The target is a DUF2808 domain-containing protein from Oscillatoriales.

Target sequence: MRSIPYRSDRVRILIYTAAIALALATSIPADNASARTEGGLHVEGAVQFPQNRSRIVRHTIRFHIPQGSSPLSQLNIDVPEGIRISDNIALTDKSGRKIDANISVMGNKVIVDFPQPIAPESKLKLDLNNIRRRGVSNAWIYRVSAKLVGLEADVPIGIAQIRVY

Starting minibinder sequence: SREEELRALFEELKPKFIEFIEEERSKYDYFDLEDAAFPYAQKVFEGLEGYSLEDYEFLYLAYMDFISEYLQ

This is the structural model for those sequences.
């Protein structure tokens, strides 16, 4: 008997692990493009407060930087039509501590620079406070990309979709 | 003034918001606590009768100012 069955068993375990990882990547909701970010930073959720048609609201986007990701040096957020961003923007970690960041609002973009790159195994909460909703839309899509340490190109990490009724 | 009336109402409700947050704080991490606190506050405000949409807007803005300071 060749030792291939032993190695085949180990290879099947590794294939299982890879398949599980791919299945987890494909389990990201269809309205999120972050499924293409292999083992990387992704949008974990988004919400509006209040959840109604109030004119002035807060939009919150949560991000997860998983184990194995390169550190996060910049977030780049495309603001959808019908949203006017204020300068009241905050970032906090999962313990509620304020994260130091240089935040710029440039037209329809919010650019968040991290002087100290955010380590993997981190969760972030971005609060866009006192934003003004315009028009009749009750659904908005923020498109998010990132700069990671050691990568020159921006990495699209997905969308944050908010809907109210 | 209407704004003074709404501020007084908010201050009357604020201990209720604080009580909820402090009861839930031991059960959740920070993100989960906030996720619970906002729906609770909205439920409290929407249980009020006789208020206009502008009145609710004032109360929601007051809550957002309060909570951003209180949880930070």
């Amino acid at each position: 008997m060749r030792s291939i069955p032993y190695r085949s068993d180990r290879v099947r375990i590794l294939i299982y692990t890879a398949a599980i990882a791919l299945a987890l990547a494909t389990s990201i909701p269809a309205d999120n493009a972050s499924a293409r970010t292999e083992g990387g930073l992704h949008v974990e959720g988004a919400v509006q407060f209040p959840q109604n048609r109030s004119r002035i609201v807060r939009h919150t986007i949560r991000f997860h930087i998983p184990q194995g990701s390169s550190p996060l040096s910049q977030l780049n957020i495309d603001v959808p039509e019908g949203i006017r961003i204020s300068d009241n923007i905050a970032l906090t970690d999962k313990s509620g501590r304020k994260i130091d960041a240089n935040i710029s609002v440039m037209g329809n973009k919010v650019i968040v620079d991290f002087p100290q790159p955010i380590a993997p195994e981190s969760k972030l909460k971005l609060d866009l406070n006192n934003i003004r909703r315009r028009g009749v839309s009750n659904a908005w899509i923020y498109r998010v990309s990132a700069k990671l340490v050691g990568l020159e190109a921006d990495v699209p990490i997905g969308i944050a979709q908010i809907r109210v009724y | 003034s209407r704004e003074e009336e709404l501020r007084a109402l908010f201050e009357e409700l604020k201990p209720k918001f604080i009580e909820f947050i402090e009861e839930e704080r031991s059960k959740y991490d920070y993100f989960d606590l906030e996720d619970a606190a906002f729906p609770y506050a909205q439920k409290v405000f929407e249980g009020l009768e006789g208020y206009s949409l502008e009145d609710y807007e004032f109360l929601y803005l007051a809550y957002m100012d309060f909570i951003s300071e209180y949880l930070q």

All structures and binding effects described here come from computation rather than measurement.

## Mutant 1

L61F/Y63L changes two residues in binder helix 3: Leu61, which rests against target Ile56, and Tyr63, which meets target Phe49. The mutant is predicted to bind far more weakly than the running best, here the starting design. It has no reliable modelled position on the target; either change in size may spoil the hydrophobic fit.

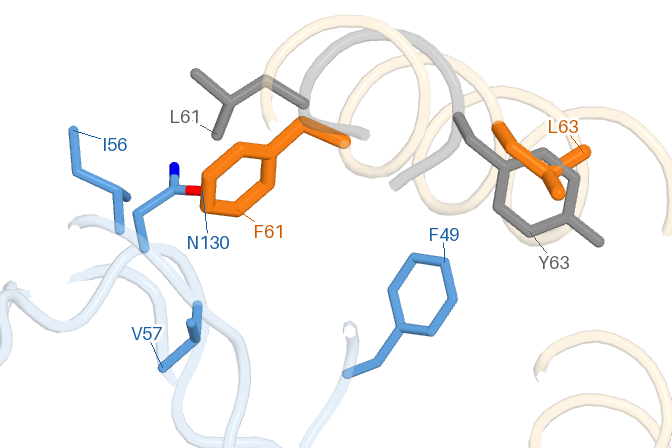
L61F/Y63L near target Phe49 and Ile56, with old side chains gray, new ones orange and target residues blue. The close-ups each come from a single predicted structure, whose polar contacts are dashed; the description keeps to bonds found in a majority of the models.

## Mutant 2

F31Y/E57Q/L61Y alters binder Phe31, which nestles among target Arg62, Asp93, Lys94, Lys123, Leu124 and Lys125. It also replaces Glu57, salt-bridged to target Arg55, and Leu61, beside target Ile56. Predicted binding is worse. The new contacts are uncertain, and either the added hydroxyls or the lost charge could be responsible.

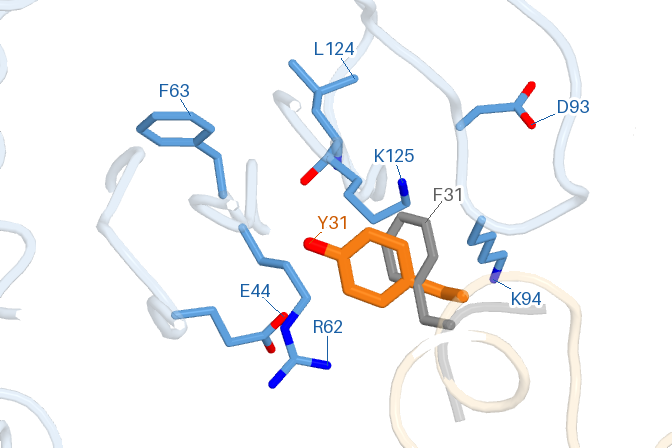
F31Y among target Arg62, Lys94 and Lys125.

## Mutant 3

F31E/M64Q replaces the binder's extensively packed Phe31 and its Met64, which lies against target Phe49 and Arg58. Against the running best, it is predicted to lose heavily on binding. No dependable complex emerges, perhaps because polar groups substitute poorly for nonpolar packing at either site.

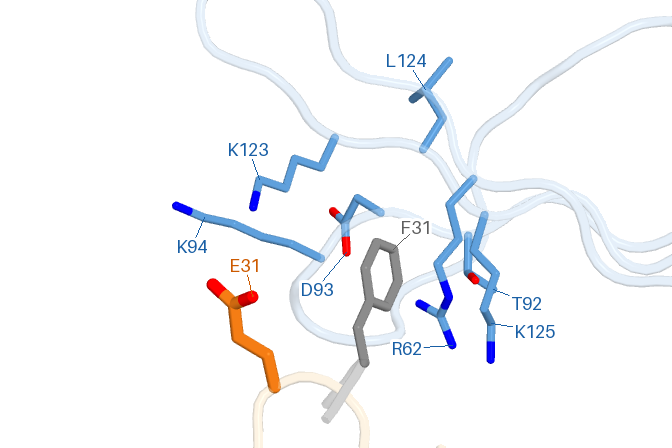
F31E among target Arg62, Asp93 and Lys125.

## Mutant 4

M64D alone puts a short acid where binder helix 3 meets target Phe49 and Arg58. The modelled interface is far less stable. Its geometry is unresolved, but aspartate probably lacks methionine's reach and is costly to remove from water.

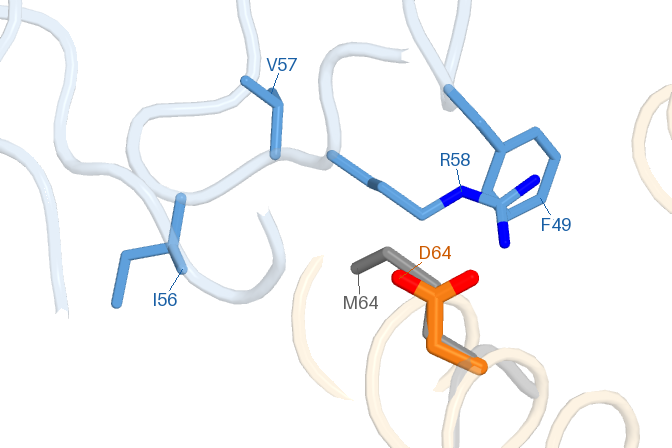
M64D beside target Phe49 and Arg58.

## Mutant 5

Y30L/F38I/E57F changes binder Tyr30, which touches target Lys94, Ser95, Gly96 and Lys125; Phe38, against target Phe49 and Arg58; and Glu57, paired with target Arg55. Modelling suggests a large loss of affinity. No clear binding mode remains, so the loss of two aromatic rings cannot be separated from that of the charge.

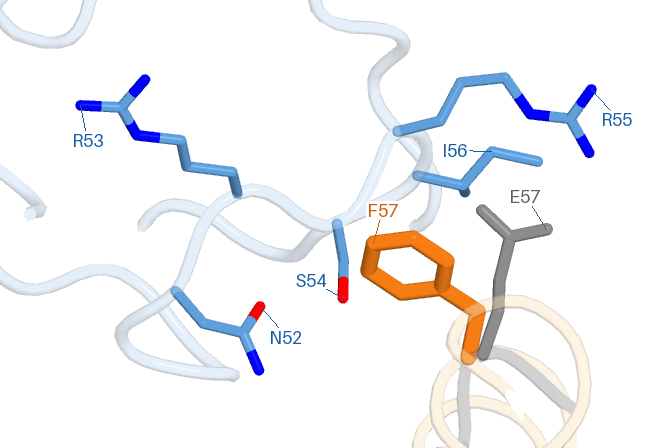
E57F near target Arg55 and Ile56.

## Mutant 6

E34D shortens an acid in binder helix 2 that forms salt bridges with target Arg58 and Lys125, close to target Asp127. The mutant is predicted to be a worse binder than the running best. Its placement is uncertain; in this background, aspartate may be too short to reach both partners.

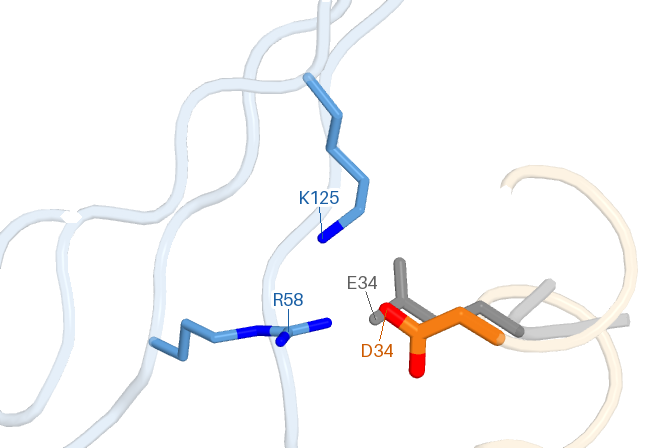
E34D beside target Arg58 and Lys125.

## Mutant 7

M64K keeps a long binder side chain where methionine contacts target Phe49 and Arg58, but makes it positive. Predicted binding is far weaker than for the running best. The complex is poorly defined, though the result suggests that length cannot replace nonpolar character here.

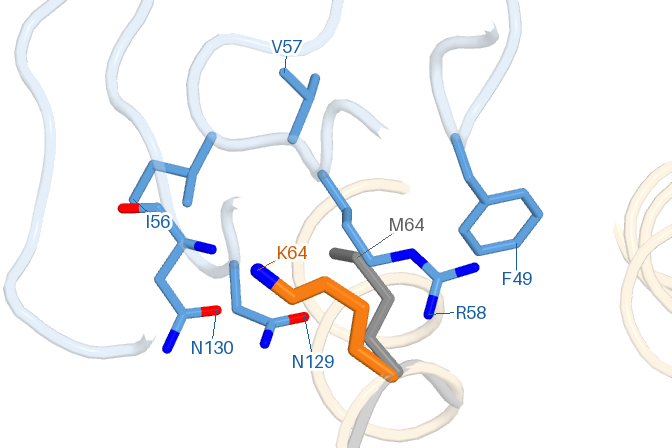
M64K near target Phe49 and Arg58.

## Mutant 8

P39N/G47S changes two residues of binder helix 2, neither in steady contact with the target. Predicted binding is better, and the mutant becomes the running best.

The binder shifts, and its Asn39 hydrogen-bonds to target Gln51, while Ser47 makes no lasting contact. Binder Asp32 gains a salt bridge to target Arg62, and binder Glu57 trades its packing and hydrogen bond at target Arg55 for packing against Ile56. Replacing proline and glycine may also steady the helix, but neither mutation is isolated.

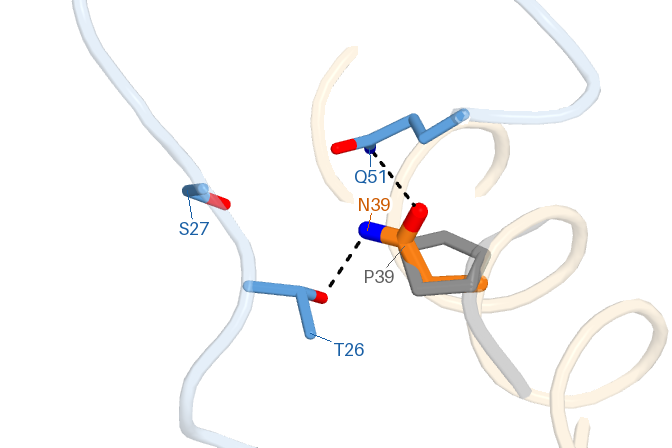
P39N near target Gln51.

## Mutant 9

E24H/Q72D replaces binder Glu24, in helix 1 without a steady target contact, and terminal Gln72, hydrogen-bonded to the backbone of target Gly96. It is predicted to lose to the running best by a wide margin. No trustworthy contacts are available to explain so large a drop.

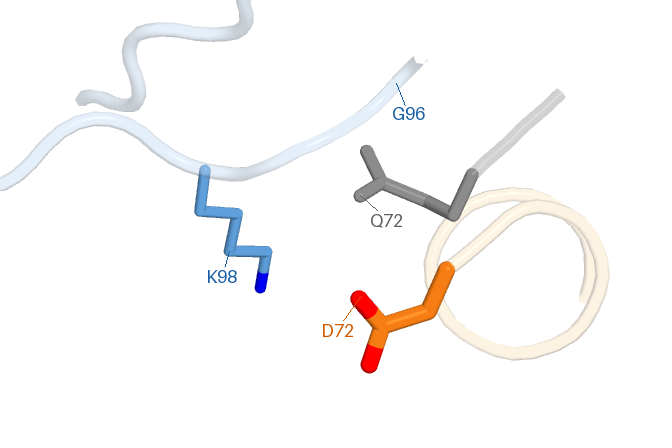
Q72D near target Gly96 and Lys98.

## Mutant 10

M64D, now alongside Asn39 and Ser47, again removes the binder methionine lying against target Phe49 and Arg58. The interface is expected to be much less stable. The binder finds no settled position, again consistent with a need for nonpolar packing.

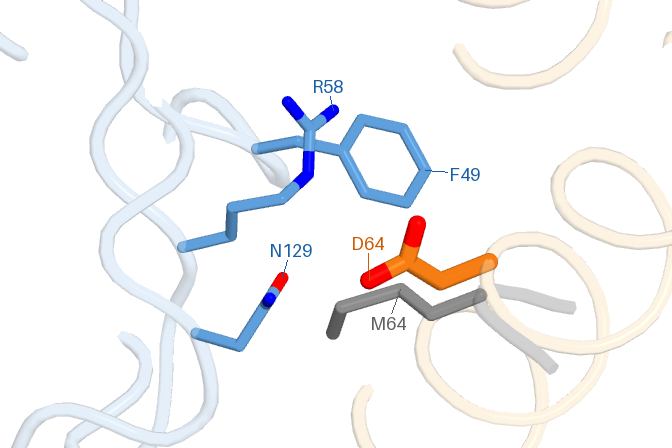
M64D near target Phe49, Arg58 and Asn129.

## Mutant 11

F38D exchanges a ring in binder helix 2, packed against target Phe49 and Arg58, for an acid. Modelling suggests a gain in affinity, and the mutation is carried forward.

Asp38 still touches Phe49 and now forms a salt bridge with Arg58, a plausible source of the gain. As the binder moves, its Leu61 and Met64 pick up target Ile56 and Val57, respectively. Three polar links disappear: binder Glu34 to target Arg58, binder Asn39 to target Gln51, and binder Tyr60 to target Asn52.

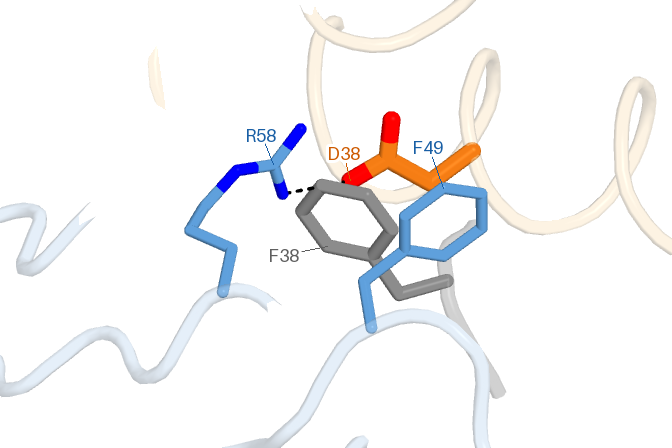
F38D beside target Phe49 and Arg58.

## Mutant 12

S68K lengthens a residue in binder helix 3 that has no steady target contact. The mutant is predicted to be about as good a binder as the running best, which stays unchanged. Lys68 hydrogen-bonds to target Asn88, and a shift brings binder Tyr30 against target Thr92. These gains may be offset as binder Asp29 leaves target Lys94 and binder Met64 leaves target Val57.

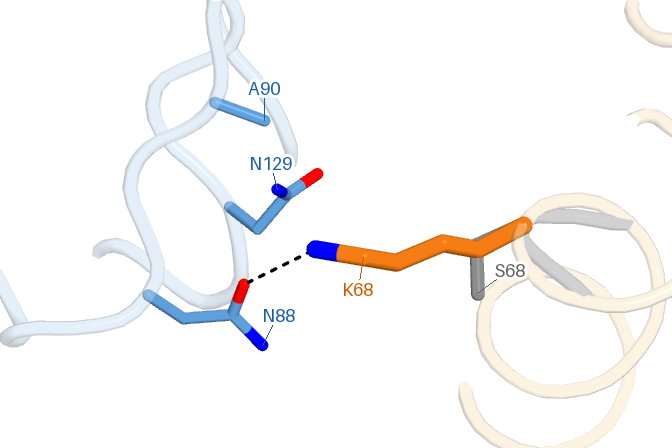
S68K near target Asn88, Ala90 and Asn129.

## Mutant 13

F31Q/D38Y removes the binder ring seated among target Arg62, Lys94, Lys125 and their neighbours, along with the acid paired with target Arg58. Computed binding is far weaker than for the running best. The arrangement is uncertain, but glutamine probably packs less well, and tyrosine cannot maintain the salt bridge.

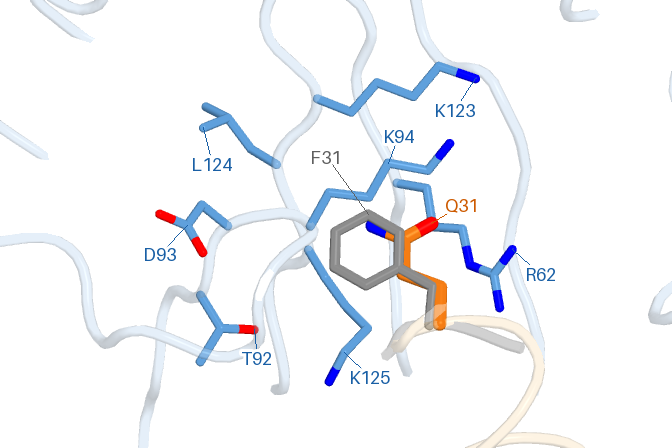
F31Q among target Arg62, Lys94 and Leu124.

## Mutant 14

F31Q/Y60T replaces the same ring together with binder Tyr60, which rests on target Phe49 and Pro50. Predicted binding is much worse.

In the shifted complex, Thr60 keeps both partners, whereas Gln31 retains only target Lys94 and Lys125 and loses the backbone hydrogen bond to target Arg62. Binder Glu34 and Glu57 regain links to target Arg58 and Arg55, apparently without compensating. Reduced packing at position 31 is a likely cause, although Y60T may contribute.

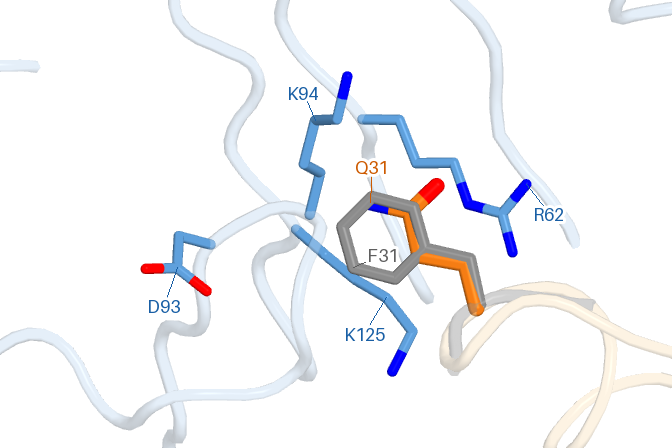
F31Q near target Arg62, Lys94 and Lys125.

## Mutant 15

E34D/L61V/S68K shortens binder Glu34, salt-bridged to target Lys125, and Leu61, against target Ile56, while extending the unengaged Ser68. It is predicted to win on binding and becomes the running best.

Asp34 and Val61 keep those partners, and Lys68 hydrogen-bonds to target Asn88. The binder shifts, and its Asp32 loses the bridge to target Arg62. E34D, unfavorable earlier, may be tolerated because binder Asp38 now serves target Arg58. S68K alone is neutral, so no single mutation can take the credit.

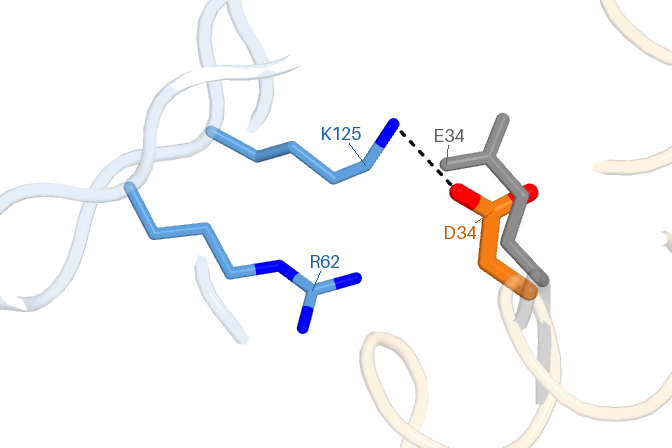
E34D near target Arg62 and Lys125.

## Mutant 16

M64D replaces a binder methionine that now touches target Phe49, Val57 and Arg58. The computed interface is far less stable. The binder repositions and Asp64 forms a salt bridge with Arg58, which apparently cannot repay the lost packing.

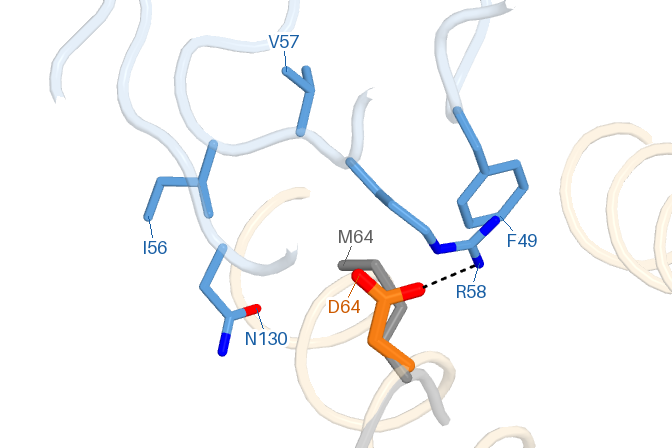
M64D beside target Phe49, Val57 and Arg58.

## Mutant 17

F17L/E46D/M64D combines removal of that packed methionine with changes to binder Phe17 in helix 1 and Glu46 in helix 2, neither a steady target contact. Modelling indicates a steep fall in affinity. Leu17 stays off the interface, Asp46 only grazes target Asn52, and Asp64 pairs with target Arg58. M64D alone could account for the loss.

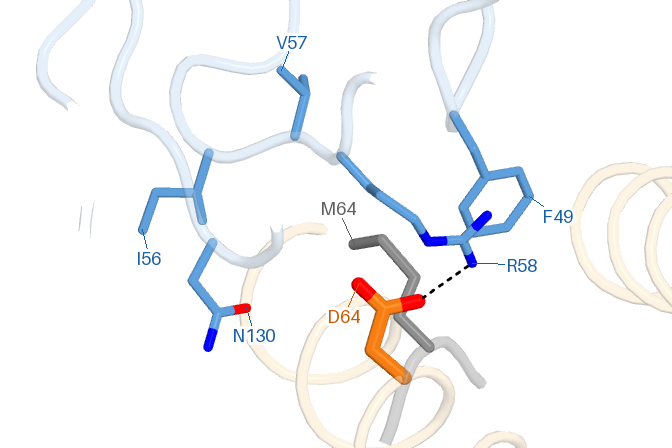
M64D near target Phe49, Ile56 and Arg58.

## Mutant 18

F31E/E57M/V61L puts an acid in place of the binder ring beside target Arg62, Asp93 and Lys125, and changes binder Glu57 and Val61, both against target Ile56. The mutant is predicted to be a far worse binder than the running best. No convincing complex forms. Despite its basic residues, the site around Phe31 may prefer a ring, though the other mutations confound this reading.

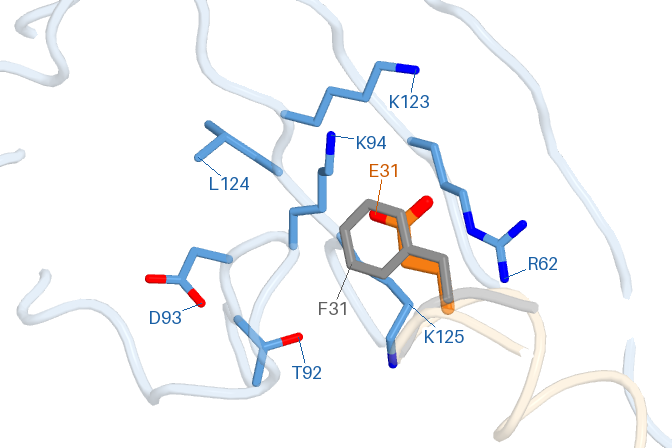
F31E among target Arg62, Asp93 and Lys94.

## Mutant 19

Y28K/M64D changes binder Tyr28, a loop residue without steady target contact, and Met64, against target Phe49, Val57 and Arg58. The predicted interface is much less stable. Lys28 remains unengaged, Asp64 bridges to Arg58, and the displaced binder loses its Lys68 bond to target Asn88. Lost methionine packing again seems the main cause.

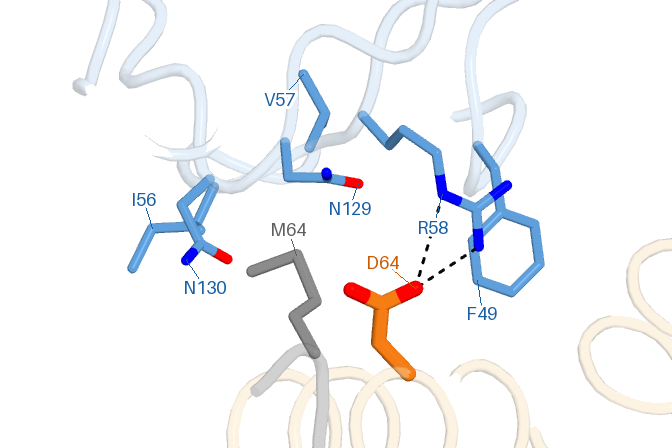
M64D near target Phe49, Val57 and Arg58.

## Overall best design

Mutant 15 is the overall best, carrying E34D/F38D/P39N/G47S/L61V/S68K. Its interface is modelled with confidence, and it is predicted to bind far better than the starting design.

Final sequence: SREEELRALFEELKPKFIEFIEEERSKYDYFDLDDAADNYAQKVFESLEGYSLEDYEFLYVAYMDFIKEYLQ

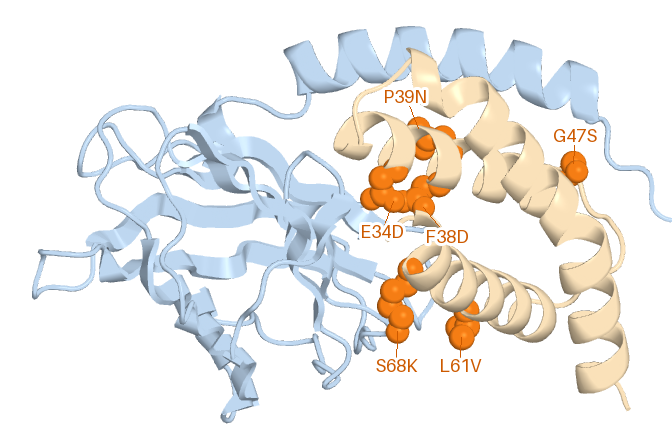
The final complex, with the target pale blue, the binder pale orange and side chains that differ from the start as orange spheres.

## What the target wants

The predictions favor two nonpolar binder anchors: Phe31 among target Arg62, Asp93, Lys94 and Lys123 to Lys125, and Met64 against target Phe49, Val57 and Arg58. Every mutant replacing either fares worse, although only Met64 is tested alone. Binder Tyr60 and Tyr63 add aromatic cover for target Phe49, and the small, hydrophobic Val61 meets target Ile56.

Around these anchors, the favored design places aspartates at binder positions 34, 35 and 38, facing target Lys125, Arg62 and Arg58, respectively. Binder Gln42 and Lys68 supply hydrogen bonds to the target's Gln51 backbone and to Asn88.

The predictions argue against charge at position 64 and, less directly, polar replacements at 31. A nearby arginine is not reason enough for an acid: pairing with target Arg58 improves predicted binding from position 38 but accompanies a large loss from position 64.